Mutations in a minibinder designed against integration host factor

The target was an integration host factor from Caudoviricetes, possibly a single domain of the protein.

Target sequence: MATINRRDIARKISQDTGFYLQDIEYILEKEEEAIEQFIQDEHEKIKIGKLLQIEVFTRPTKKAWDGIRKEYYELEPRLGIKAKLLKKARNIIEDKNKDT

The site combined a helical surface with neighbouring loops and a strand. An 84-residue minibinder was modelled against it.

Starting binder sequence: YTREYPLKMFALNINLIFDLAGAADDDDDDKKAKKVKEKILKEGEKAFDEAVKKNGGTISWKQAIKIMDKYINKAMKDLKALNQ

Predicted structure:
Amino acid sequence: MATINRRDIARKISQDTGFYLQDIEYILEKEEEAIEQFIQDEHEKIKIGKLLQIEVFTRPTKKAWDGIRKEYYELEPRLGIKAKLLKKARNIIEDKNKDT
Amino acid sequence: YTREYPLKMFALNINLIFDLAGAADDDDDDKKAKKVKEKILKEGEKAFDEAVKKNGGTISWKQAIKIMDKYINKAMKDLKALNQ
Repeated sequence: MATINRRDIARKISQDTGFYLQDIEYILEKEEEAIEQFIQDEHEKIKIGKLLQIEVFTRPTKKAWDGIRKEYYELEPRLGIKAKLLKKARNIIEDKNKDT
Repeated sequence: YTREYPLKMFALNINLIFDLAGAADDDDDDKKAKKVKEKILKEGEKAFDEAVKKNGGTISWKQAIKIMDKYINKAMKDLKALNQ
């Protein structure tokens, strides 16, 4: 079992480009910080290459019963977040399945 | 570091950040983000050039990071403004 982490990705990039490993790790750290800030700023779509995107959306409200006041009240809107695989990532797996 | 290395890293960083925000060439909002990116790249290159010249042809990693952080923060601020 092998999990690819940020250091593994940075090592691959460093090998492919000749940039120092620590400098690539800096860039990847800034990428993570930027994604965090984009989520905090409620950007609807954050694209990570052509492989995946993070989406921030507003959930619909619904009514809830207040048993003490005997009335319905409107719940506050709530943010949601999800990740979506993009076509390039899906095609990689589809192509491998065709070769099986 | 000489001029070329930190400028390549700066360009990589800024391009990555704008790519995350979807700065593609497919509508007017994307064109605005692309122009903001170009301005930040130009201003950051000028800041690197000035720092390298002032230091006699090189800069330290600490100096390069300080410049990169400044323009990364500016890019995030400008992208937030475009999203509103």

The binder's first helix ran from target Phe19 past Ile27 to a hydrophobic patch formed by Ile35, Phe38, Ile46 and Ile48. Its third helix lay along target Tyr26, Lys30, Phe38 and Asp41. All structures and outcomes here came from computation, and no affinity was measured.

Step 1. Methionine in place of Leu20, in the binder's first helix, was predicted to bind about as well as the starting design and was not kept. It preserved the backbone hydrogen bond to target Lys47 and the packing against Ile35 and Phe38, while trading Ile46 and Ile48 for Glu31.

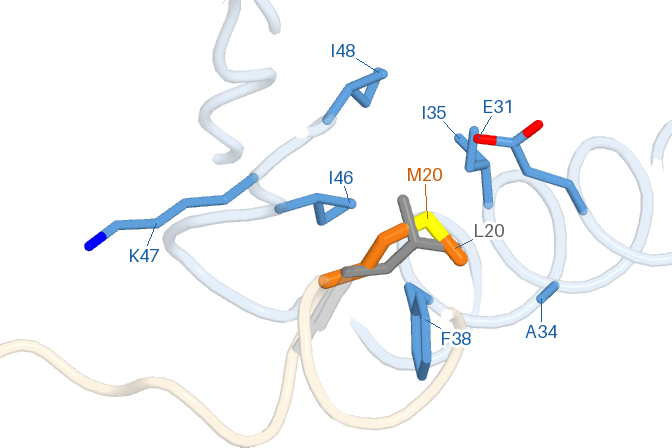
Methionine (orange) in place of binder Leu20 (gray), with target residues including Ile35 and Phe38 in blue. Dashes in these pictures mark polar contacts in a single prediction; a bond that most other predictions lack is treated as absent in the text.

Step 2. With valine in place of Asn83, in the binder's terminal loop, the design was predicted to bind worse. Both residues touched target His43, so the contacts did not explain the loss.

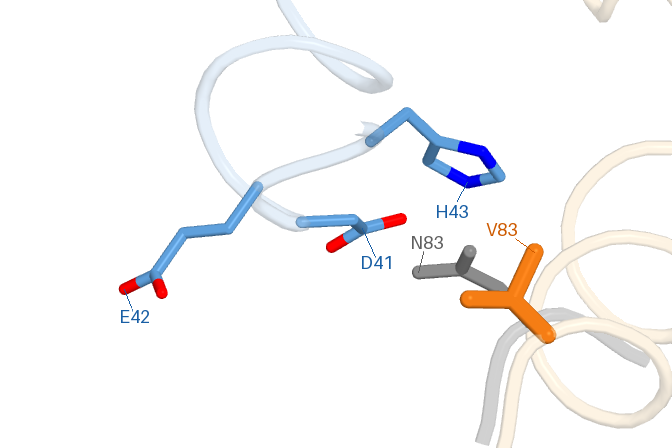
Valine in place of Asn83, with target Asp41, Glu42 and His43.

Step 3. Tryptophan in place of Leu20 was predicted to bind much more weakly. No reliable complex emerged, possibly because the large indole could not fit where leucine had met the target's hydrophobic patch.

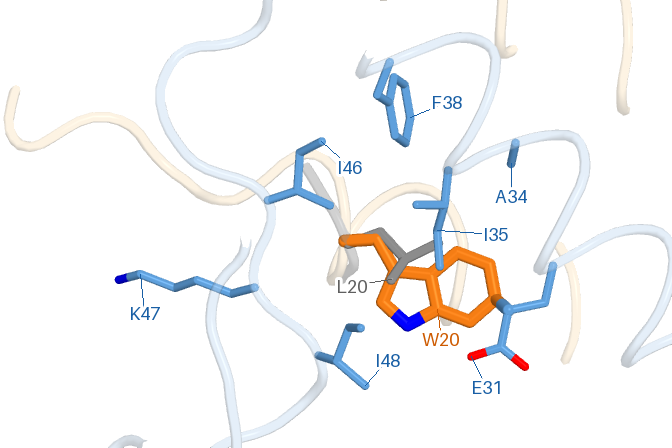
Tryptophan in place of Leu20, with target Ile35, Phe38 and Ile48.

Step 4. Leucine in place of Ile65 and methionine in place of Ile72, both in the third helix, gave a design predicted to bind far worse. The positions still met target Tyr26 and Lys30, respectively, leaving the decline unexplained.

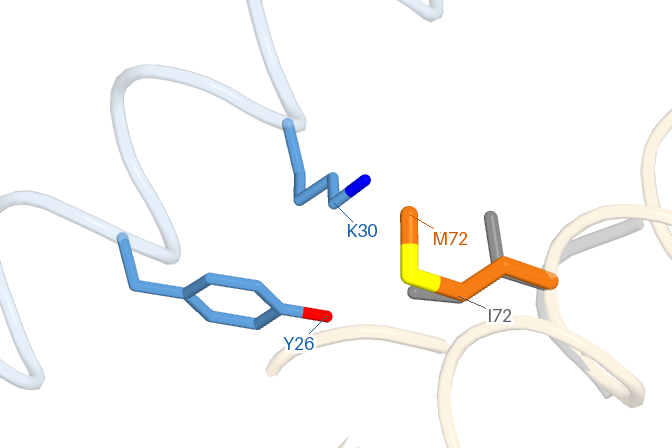
Methionine in place of Ile72, with target Tyr26 and Lys30.

Step 5. With isoleucine in place of Asn13, in the first helix, the design was predicted to bind more tightly and became the current lead. Asparagine had touched only target Ile27, whereas isoleucine also reached Lys30. A nonpolar side chain probably better suited Ile27 and the hydrocarbon portion of that lysine.

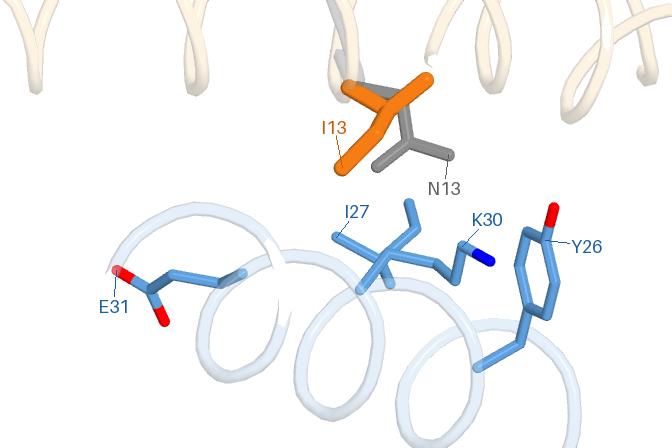
Isoleucine in place of Asn13, with target Ile27 and Lys30.

Step 6. A variant with leucine in place of Ile17 and arginine in place of Leu79 was predicted to bind much more weakly than the current lead. From the first and third helices, Ile17 had grazed target Ala34 and Phe38, and Leu79 had rested against Phe38. The variant could not be placed confidently, perhaps because it brought a charge to this nonpolar surface.

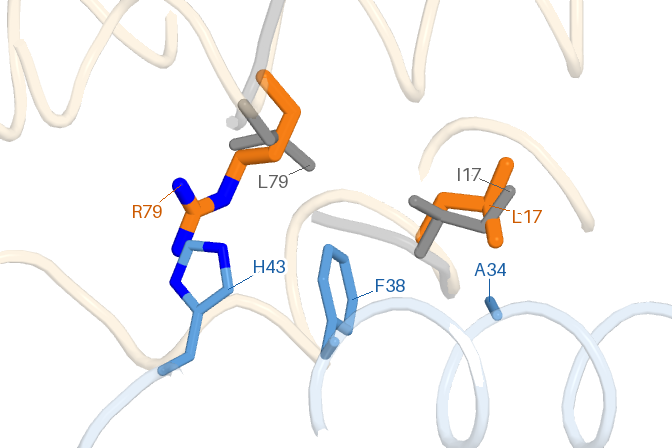
Leucine in place of Ile17 and arginine in place of Leu79, with target Ala34, Phe38 and His43.

Step 7. With methionine in place of Tyr5 and tyrosine in place of Ile65, the binder was predicted to bind worse. First-helix position 5 lost its hydrogen bonds to target Asp23 and the Tyr20 backbone, and binder Lys8 and Met9 lost contact with target Phe19. New hydrogen bonds from Tyr65 to target Asp23 and Tyr26 apparently did not compensate.

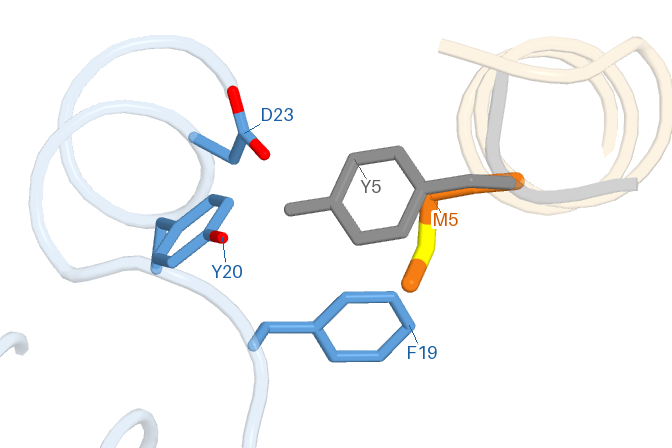
Methionine in place of Tyr5, with target Phe19, Tyr20 and Asp23.

Step 8. Leucine in place of Tyr5, paired with isoleucine in place of Leu20, was predicted to bind far worse. The model found no dependable binding arrangement. Losing tyrosine's hydrogen bonds or introducing a β-branched side chain at the hydrophobic patch could each have contributed.

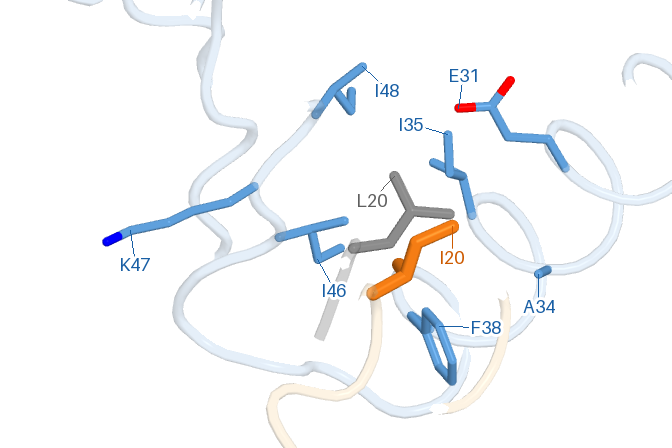
Isoleucine in place of Leu20, with target Ile35, Phe38 and Ile46.

Step 9. A design carrying arginine in place of Lys8 and proline in place of Ile17 was predicted to bind much more weakly. Arg8 still met target Phe19 and Pro17 lay against target Phe38, but binder Ile72 lost target Lys30. Proline lacks a backbone amide hydrogen and may have disturbed the first helix.

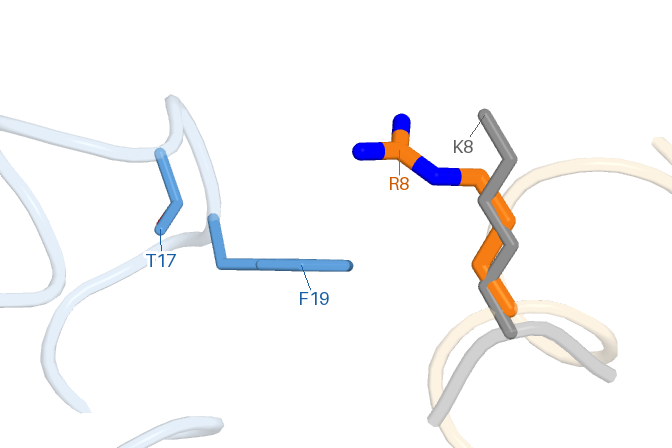
Arginine in place of Lys8, with target Thr17 and Phe19.

Step 10. Tryptophan in place of Asp19, in the first helix, was predicted to bind far worse. Aspartate had only brushed target Lys47, while tryptophan lay against Ile48 and Gly49. However, binder Tyr5 lost its packing with target Tyr20, and binder Lys80 its salt bridge to target Asp41, suggesting that the added bulk shifted the binder.

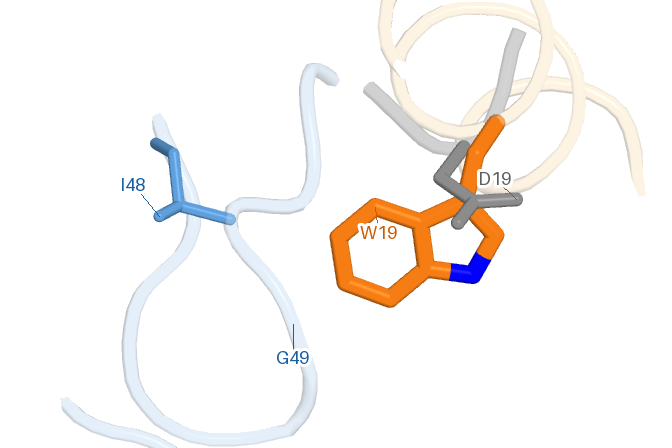
Tryptophan in place of Asp19, with target Ile48 and Gly49.

Step 11. With methionine in place of Leu12 and histidine in place of Ile65, the design was predicted to bind better, and both mutations were carried forward. First-helix position 12 kept target Phe19 but lost Ile27, position 65 stayed against target Tyr26, and binder Ile13 exchanged target Lys30 for Tyr26. These contacts did not clearly account for the gain.

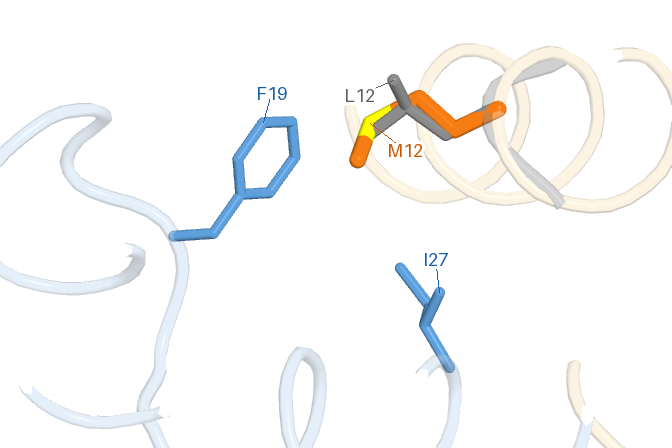
Methionine in place of Leu12, with target Phe19 and Ile27.

Step 12. Valine in place of Leu20, together with arginine in place of Leu79, was predicted to bind much more weakly than the current lead. The shorter valine no longer reached target Ile46 or Ile48. Arg79 remained against target Phe38, but binder Met76 lost that contact, so poorer hydrophobic packing was a plausible cause.

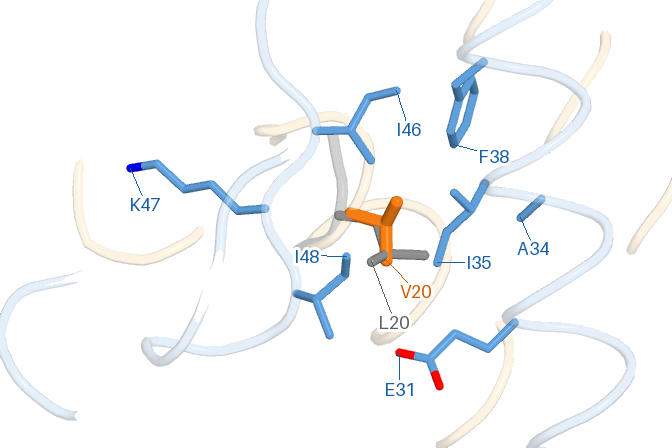
Valine in place of Leu20, with target Phe38, Ile46 and Ile48.

Step 13. Arginine in place of Trp61, in the third helix, left predicted binding essentially unchanged and was not retained. Tryptophan had skimmed target Gln22 and Asp23, whereas arginine formed a hydrogen bond to the former and a salt bridge to the latter. The cost of removing water from these polar groups may have offset the benefit.

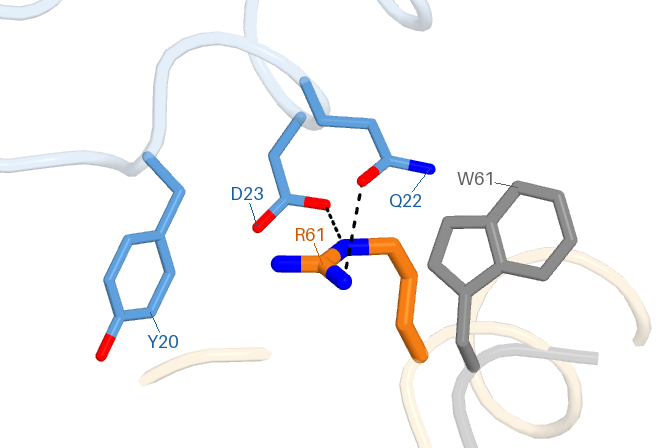
Arginine in place of Trp61, with target Gln22 and Asp23.

Step 14. Glutamate in place of Asp28, in the second helix, was predicted to bind about equally well, and the current lead stood. Neither residue made lasting contact with the target.

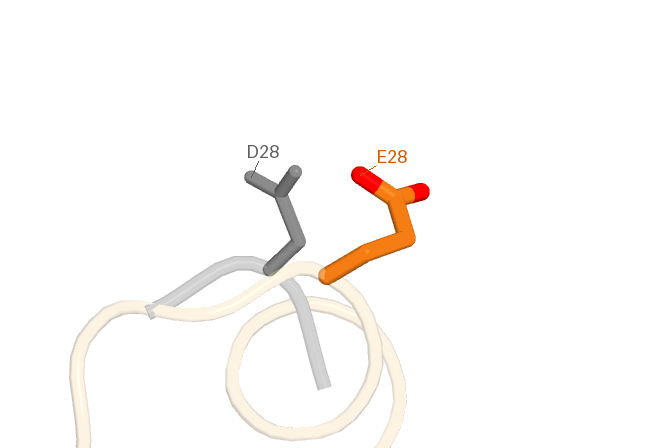
Glutamate in place of Asp28, with no target residue near enough to draw.

Step 15. With phenylalanine in place of Met9 and lysine in place of Leu16, both in the first helix, the design was predicted to bind far worse. Phe9 added target Tyr26 and Ile27 to the existing Phe19 and Asp23 contacts, and Lys16 added a salt bridge to its packing against target Glu31. Crowding or partial burial of charge may have outweighed these additions.

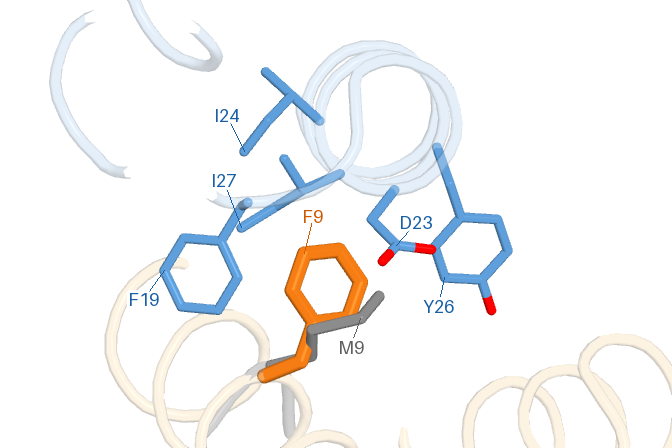
Phenylalanine in place of Met9, with target Phe19, Asp23, Tyr26 and Ile27.

Step 16. Tyrosine in place of Leu20, combined with valine in place of Ile72, was predicted to bind much more weakly. Tyr20 gained a hydrogen bond to target Glu31 but lost Ile46, and Val72 fell short of target Lys30. Either loss could have mattered.

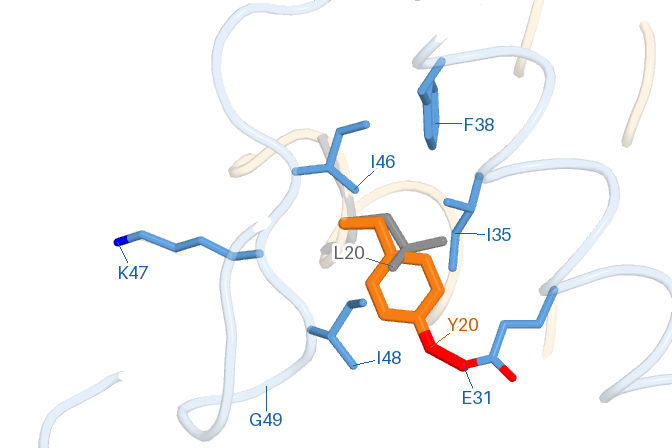
Tyrosine in place of Leu20, with target Glu31, Phe38 and Ile46.

Step 17. A variant with phenylalanine in place of Leu20 and tyrosine in place of Met76 was predicted to bind far worse. Its position on the target was uncertain. Leu20 and third-helix Met76 had both touched target Phe38, where two added rings may have lacked room.

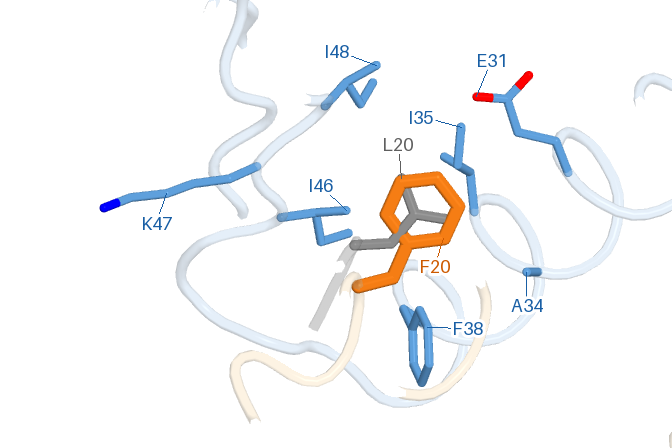
Phenylalanine in place of Leu20, with target Ala34, Ile35 and Phe38.

Step 18. With methionine in place of Leu20 and arginine in place of Trp61, the design was predicted to bind more tightly and became the current lead. Met20 lost target Ile48 but added packing with Glu31 and Lys47 and, unlike in step 1, held Ile46. Arg61 again bonded to target Gln22 and Asp23. Each mutation had been neutral alone, suggesting a joint effect, although methionine had been tested in an earlier background.

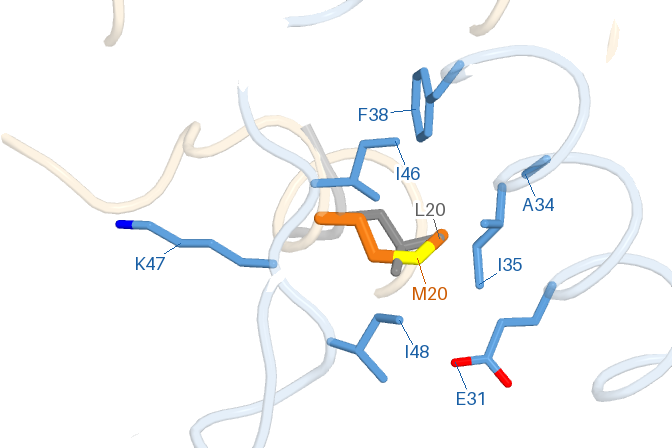
Methionine in place of Leu20, with target Glu31, Ile46 and Lys47.

Step 19. Methionine in place of Tyr1, along with isoleucine in place of Met9, was predicted to bind better, and both were kept. Position 1, in the opening loop, gave up target Tyr20 and Asp23, while Ile9 preserved contacts with target Phe19, Asp23 and Ile27. Binder Ile13 regained target Tyr26 and Ile27, hinting at a better-seated first helix, but neither mutation could be credited separately.

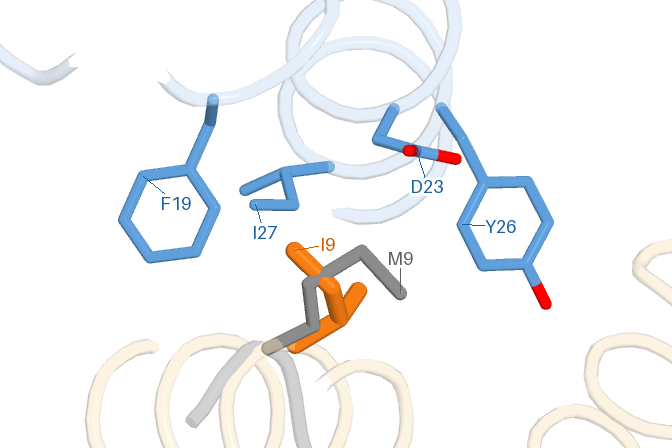
Isoleucine in place of Met9, with target Phe19, Asp23 and Ile27.

The design from step 19 was the best overall and was predicted, with a confidently modelled interface, to bind much more tightly than the start. It carried Met1, Ile9, Met12, Ile13, Met20, Arg61 and His65.

Final binder sequence: MTREYPLKIFAMIINLIFDMAGAADDDDDDKKAKKVKEKILKEGEKAFDEAVKKNGGTISRKQAHKIMDKYINKAMKDLKALNQ

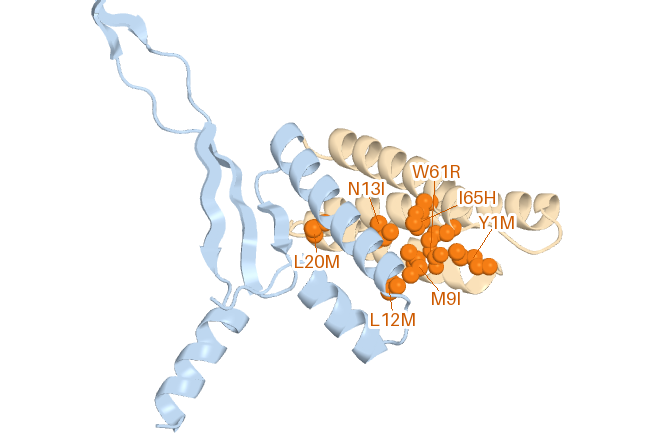
The final complex, with the target pale blue, the binder pale orange and mutated side chains as orange spheres.

The predictions favored a largely aliphatic first-helix face, with binder Ile9, Met12 and Ile13 covering target Phe19 and Ile27, and Leu16 beside target Glu31. Only Ile13 had shown a benefit as a single mutation. At one end, binder Tyr5 supplied hydrogen bonds to target Tyr20 and Asp23. At the other, position 20 favored leucine or methionine, which fitted the hydrophobic patch while the backbone paired with target Lys47.

On the third helix, the favored design placed nonpolar Met68, Ile72, Met76 and Leu79 along the target from Tyr26 to Phe38, with binder His65 also against Tyr26. Binder Arg61, Asp69 and Lys80 formed salt bridges to target Asp23, Lys30 and Asp41, respectively. The predictions disfavored tryptophan at binder position 19 or 20 and valine at 83. On the weaker evidence of paired mutations, they also argued against other aromatic or β-branched residues at 20, replacement of Tyr5 or Ile72, phenylalanine at 9, tyrosine at 76, proline at 17, and positive charge at 16 or 79.